# Mutating a nanobody against a DUF3343 domain-containing protein

The target, from Candidatus Coproplasma: MTEILAVFRSRTQAIDCKTKLCAHGVPAAVVATPSELKLGCGFSVKFPAGIQKTAKLIIARAGYSAFYGYVSMISGPNGYFIKKR

The starting nanobody: EVQLVESGGGLVQAGGSLRLSCAASGSILSINEMGWYRQAPGKQRVVVASITSGGRTEYSNSVKGRFTISRDNAKNTVYLQMNSLKPEDTAVYYCWLEDSTYTPYWGQGTQVTVSS

This is the structural model for those sequences.
């Protein structure tokens, strides 16, 4: 199942984002931002691609200052790969 | 159950061309996107090119201007025309597909080898 990462440069904002998404029924988890993005140390909020429209609206309304953008995490036979959006 | 079958790989001299094909078959829902990624020995998997059902394309910077992705919607088939090949393009190329439920599928891969 394809998942979306909302990429943050702030751990606190990522945790708040995850909490806010979960409060709205969006299954979400905080994960380390994949090193493949070459953005240094950071945190991302992972949620299913199938609910991304709702999740993106919630994140847009929150207005997080440390929000960088979204990427797709796509599973393959040898792990996953990342596609910037 | 969706099956992806890649073809068109092989050995080619630097500067040459190859055309890869990937046909999707089985119980296929509507398709959001199809594309190619590649993996060379000891290296990370990287997306090469993708195309949406509406025809929008994306390319990695390393292949822009040399590779062209295209799609036959009626056949659920994606093509990758690879021109001006370089030894750095040597890799196993995998087709992938994302259906309308955001479920990914991938093929077994086809080897592309570019000799100097």

The site centres on the target's I74–R85 stretch, two strands and adjoining loops, together with M1, T2 and the A49–Q52 region. Initially, binder E33 and E58 form salt bridges with target K83, framework residues pack around target F81, and CDR3 reaches target T2 and I74.

All structures and binding effects here are computed, not measured. Numbering is sequential along each chain, with no antibody scheme. Each candidate mutates the current lead, the best nanobody so far, and is compared with it.

## E58->Q + Y102->W

What follows from removing a CDR2 charge and enlarging a CDR3 ring?

Result: The pair is predicted to improve binding and becomes the current lead. Q58 replaces the salt bridge to target K83 with a hydrogen bond. W102 keeps the backbone pairing with target T2, though another hydrogen bond there goes, and extends the packing from A49 and G50 to Q52. The broader ring may help, but neither mutation is tested alone.

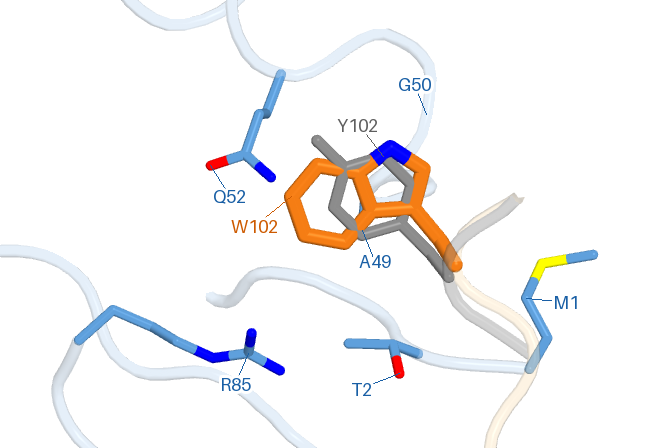
Y102->W near target T2, A49, G50 and Q52, with the old side chain gray, the new one orange and the target blue. Dashes in these pictures mark polar contacts in a single prediction; the description keeps to bonds found in a majority of the models.

## E98->Q

Can an amide stand in for this CDR3 acid?

Result: The mutation is predicted to impair binding severely. In the current lead, E98 hydrogen-bonds to target T2 and forms a salt bridge with R85; with glutamine, no reliable complex emerges. Since the shapes are similar, charge probably matters.

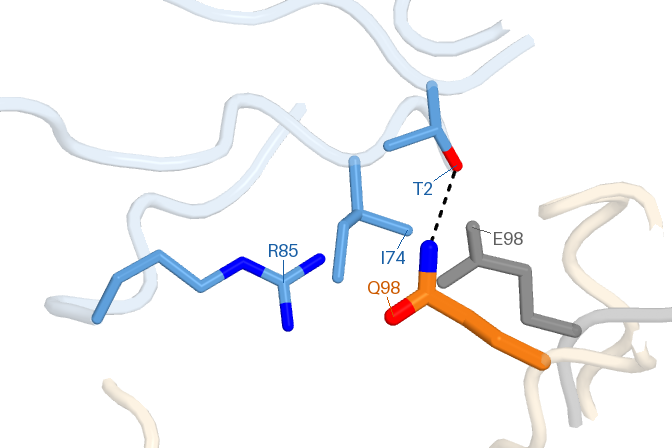
E98->Q with target T2, I74 and R85.

## P104->Y

How does an aromatic ring fare in place of the CDR3 proline?

Result: Tyrosine is predicted to impair binding greatly. Proline packs against target M1 and I74, whereas the candidate finds no convincing placement. The ring may be too bulky here.

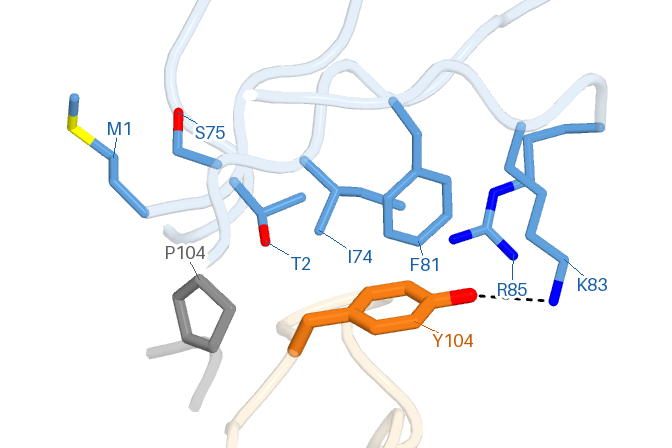
P104->Y with target M1, T2 and I74.

## N32->R

What does a positive charge do in CDR1?

Result: R32 is predicted to improve binding and joins the current lead. Neither residue touches the target consistently, so the contacts do not explain the gain.

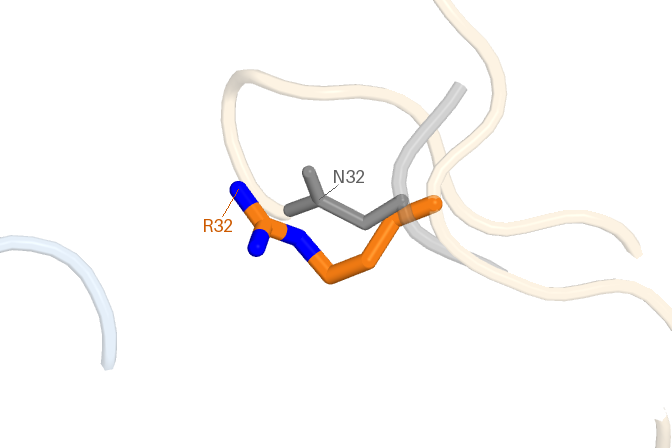
N32->R, with no target residue close enough to draw.

## E98->Y + W102->Y

What if both CDR3 positions carry tyrosine?

Result: Together they are predicted to impair binding sharply, leaving the docking uncertain. The candidate gives up both the acid that pairs with target R85 and the tryptophan lying against T2, A49 and Q52. Given E98->Q, losing the acid could be enough.

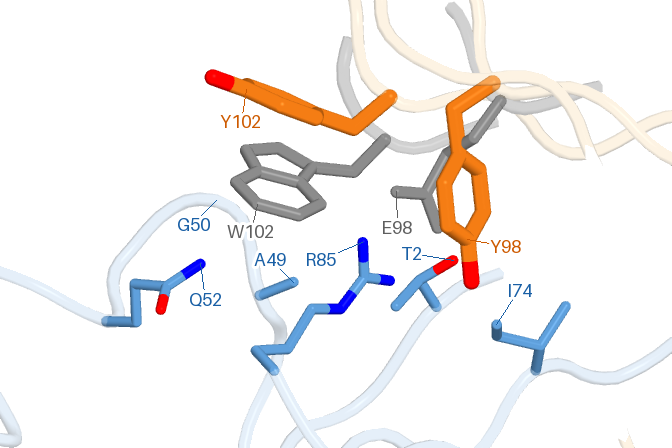
E98->Y + W102->Y near target T2, Q52 and R85, laid onto the earlier design's pose.

## E98->N

Does a shorter amide suit position 98?

Result: It too is predicted to impair binding severely, and no dependable pose appears. Asparagine lacks the charge for target R85 and may not reach T2 as glutamate does.

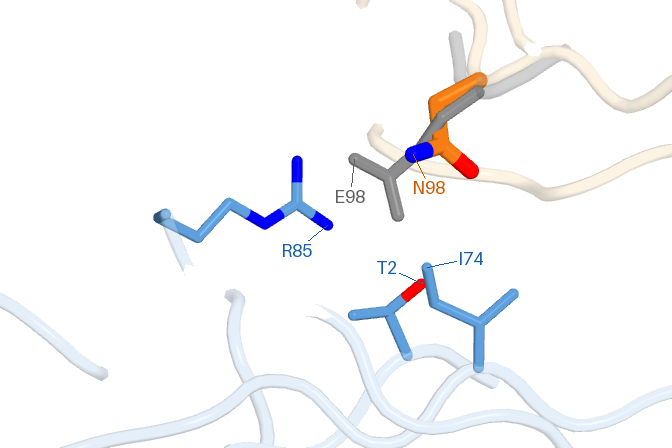
E98->N near target T2 and R85, laid onto the earlier design's pose.

## P104->N

What happens when a small polar residue replaces the proline?

Result: This mutation is predicted to improve binding, giving a new current lead. N104 lets go of target M1, stays against I74 and hydrogen-bonds to T2, while binder W102 loses one of its bonds to T2. A compact amide seems to suit this partly polar spot.

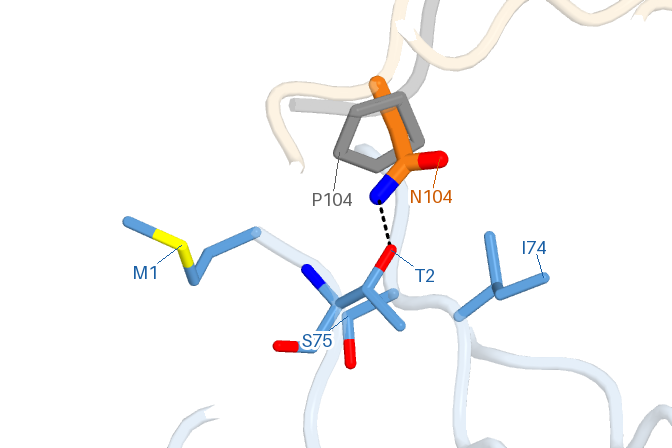
P104->N with target M1, T2, I74 and S75.

## T57->I

Does a more hydrophobic residue matter at this CDR2 position?

Result: Predicted binding is essentially unchanged, so T57 stays. Neither side chain makes a lasting contact with the target.

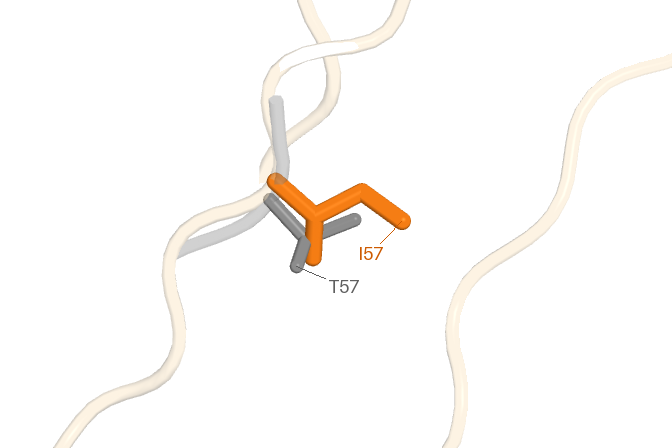
T57->I, with no target residue within drawing range.

## N104->V

Can position 104 be compact and nonpolar?

Result: Valine is predicted to impair binding. Like proline, it packs on target M1 and I74 but offers T2 no hydrogen bond, which suggests that this bond is asparagine's advantage.

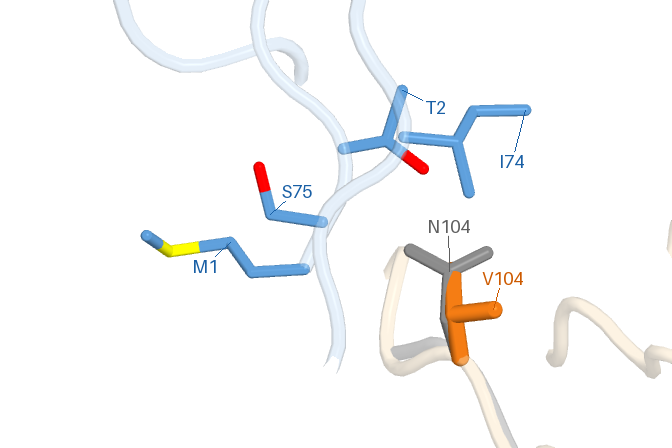
N104->V with target M1, T2 and I74.

## W102->V

How does a small branched residue compare with tryptophan?

Result: The swap is predicted to impair binding heavily, with no trustworthy arrangement of the partners. Valine could in principle keep the backbone bond to target T2, so the likelier problem is losing the ring across T2, A49 and Q52.

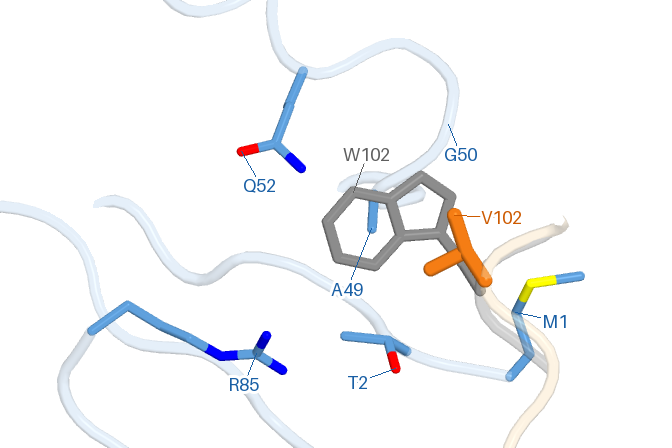
W102->V near target T2, A49 and Q52, laid onto the earlier design's pose.

## S50->N

What does an amide do in place of this CDR2 serine?

Result: Predicted binding stays about level, and S50 is kept. Serine hydrogen-bonds to target K83, which asparagine only grazes. Other shifts may balance out: binder V47 and W96 leave target F81, while binder R45 packs against it and P77.

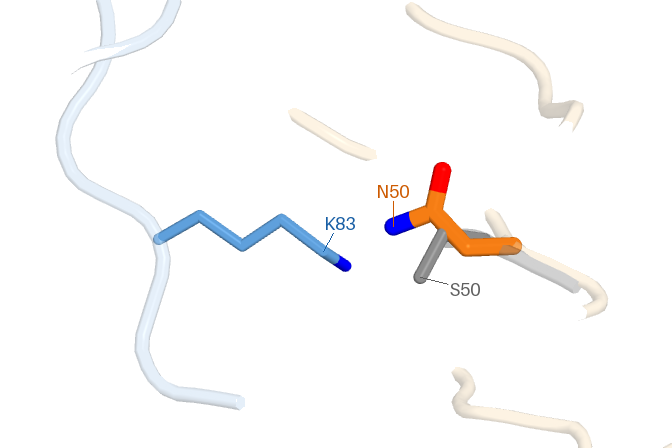
S50->N beside target K83.

## W102->Y + N104->P

What comes of restoring both starting CDR3 residues?

Result: The reversal is predicted to impair binding greatly. Y102 hydrogen-bonds to target Q52 and packs on A49 and G50, but P104 cannot supply asparagine's bond to T2. Binder S50 and Q58 also lose bonds to target K83 and the K84 backbone, respectively. Proline's known disadvantage probably contributes; tyrosine's share is not isolated.

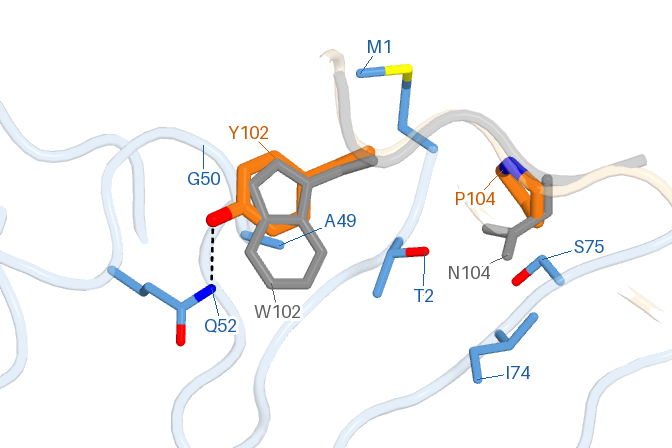
W102->Y + N104->P with target M1, T2, A49, Q52 and I74.

## W96->L

Can leucine do tryptophan's job at the base of CDR3?

Result: L96 is predicted to impair binding. Tryptophan spans target I74, F81 and K83, whereas leucine reaches only I74. Neighbouring contacts rearrange, apparently without making up for the lost coverage.

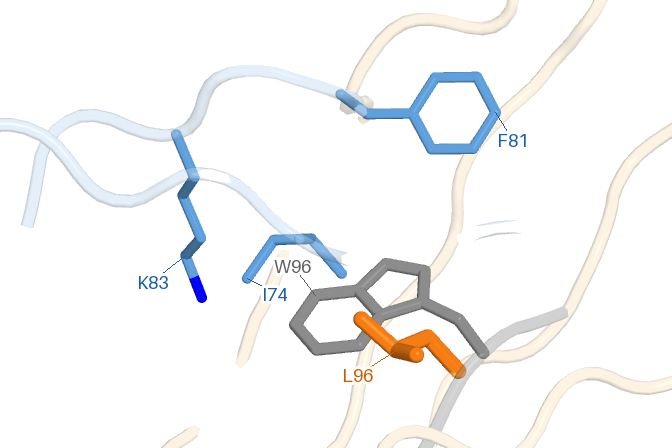
W96->L with target I74, F81 and K83.

## Q58->R

How does a long, basic residue behave here in CDR2?

Result: Arginine is predicted to impair binding. It trades glutamine's hydrogen bonds to target K83 and the K84 backbone for one to the R85 backbone. Its charge may also be unwelcome beside these basic residues.

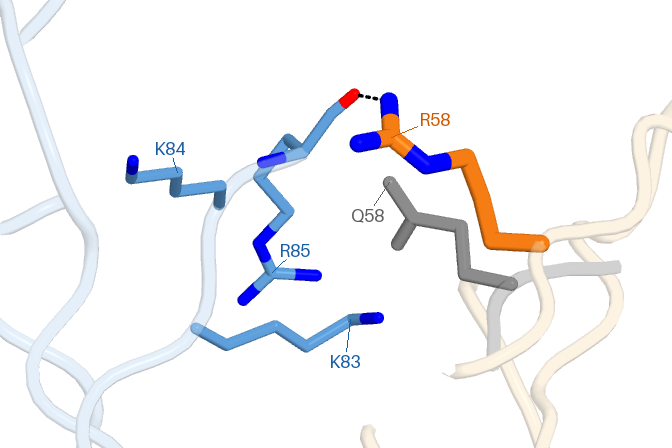
Q58->R with target K83, K84 and R85.

## S50->F

What about an aromatic ring at position 50?

Result: This candidate is predicted to impair binding. F50 packs on target K83 instead of hydrogen-bonding to it, and binder Q58 loses its bonds to K83 and K84. Since asparagine is tolerated without serine's bond, bulk disturbing Q58 is the likelier cause.

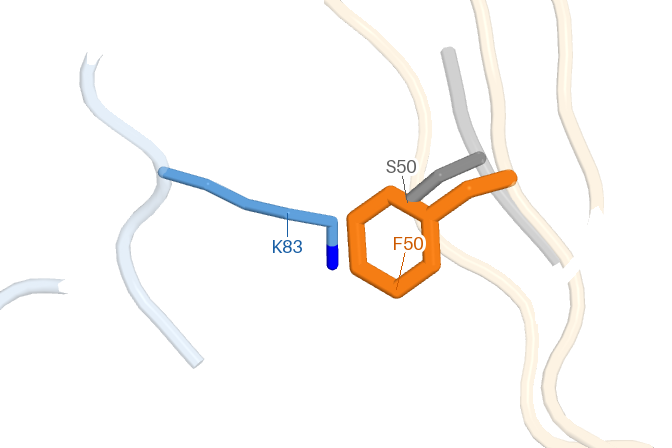
S50->F beside target K83.

## S50->D + N104->F

How does an acid in CDR2 combine with a ring in CDR3?

Result: The combination is predicted to impair binding severely and yields no credible pose. It replaces residues that hydrogen-bond to target K83 and T2. F104 is suspect by analogy with tyrosine, but D50 cannot be judged separately.

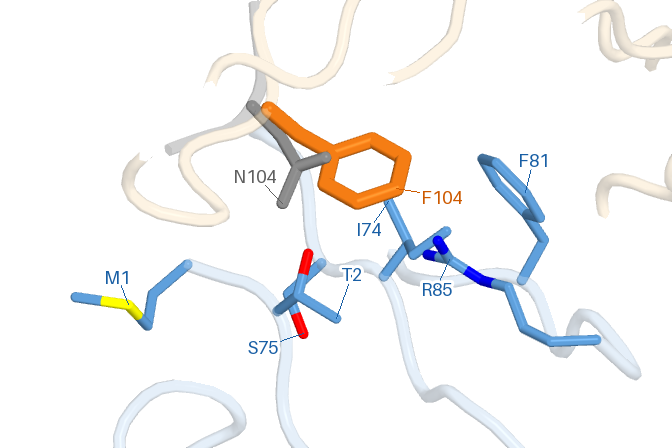
N104->F near target M1, T2 and I74, laid onto the earlier design's pose.

## E98->G

What if position 98 has no side chain?

Result: Glycine is predicted to impair binding drastically, and the complex is poorly defined. Nothing is left to engage target T2 and R85 as glutamate does, and the loop may also loosen.

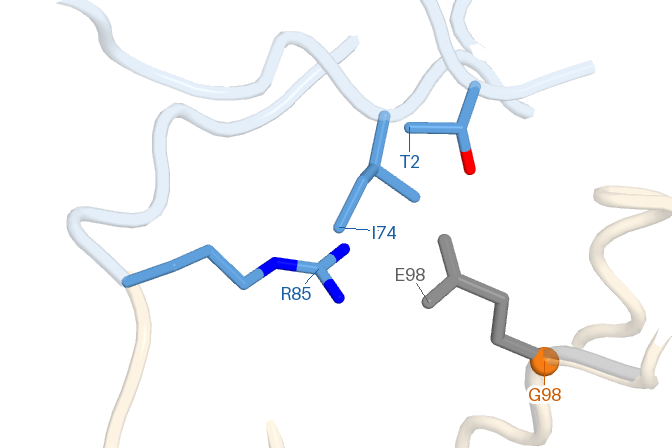
E98->G near target T2 and R85, laid onto the earlier design's pose.

## N104->K

Can a longer hydrogen-bond donor serve at 104?

Result: Lysine is predicted to impair binding sharply, with no settled binding mode. Where asparagine fits against target T2 and I74, lysine may be too long, and it adds positive charge near R85.

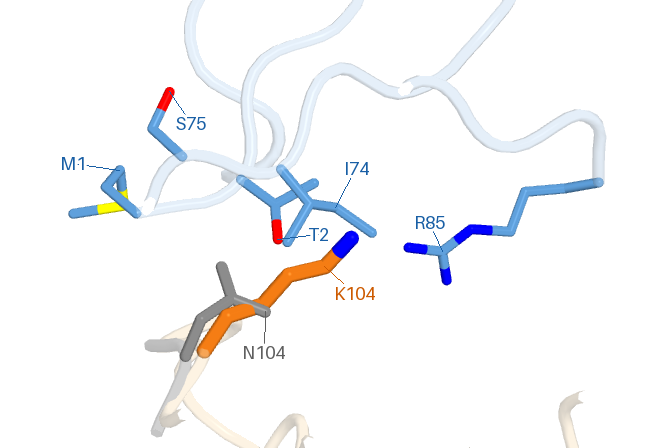
N104->K near target T2, I74 and R85, laid onto the earlier design's pose.

## The final design

The best design carries N32->R + E58->Q + Y102->W + P104->N: EVQLVESGGGLVQAGGSLRLSCAASGSILSIREMGWYRQAPGKQRVVVASITSGGRTQYSNSVKGRFTISRDNAKNTVYLQMNSLKPEDTAVYYCWLEDSTWTNYWGQGTQVTVSS

It is predicted to bind far better than the starting nanobody, though its modelled interface is only moderately certain.

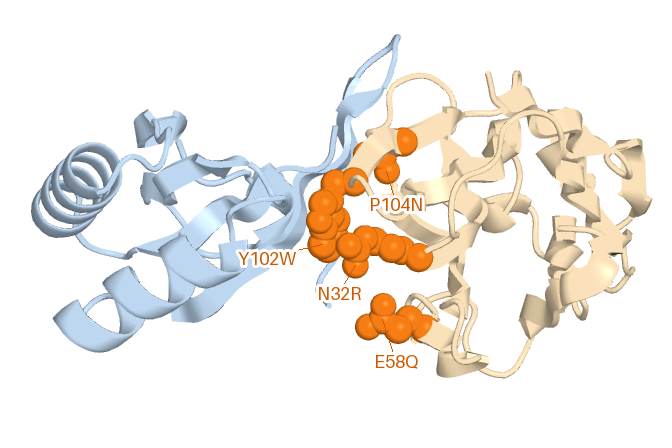
The final complex, with the target pale blue, the binder pale orange and the side chains that differ from the start as orange spheres.

## What this target wants

Facing the target's basic K83–R85 end, the predictions favor acids and neutral polar groups. Binder E98, bridging T2 and R85, tolerates none of the replacements tried. E33 forms salt bridges with K83 and R85, though it is never varied, while Q58 and a small polar residue at 50 sit beside K83.

They also favor broad aromatic cover: binder W96 over target I74, F81 and K83, and binder W102 over T2, A49 and Q52. The unvaried framework residues Y37, V47 and W106 add packing on target F81. Position 104 does best with a compact amide that bonds to T2, and R32 is favored without an evident contact.

The predictions argue against neutralizing binder position 98, placing small aliphatic residues at 96 or 102, putting a ring or lysine at 104, or using phenylalanine at 50 or arginine at 58.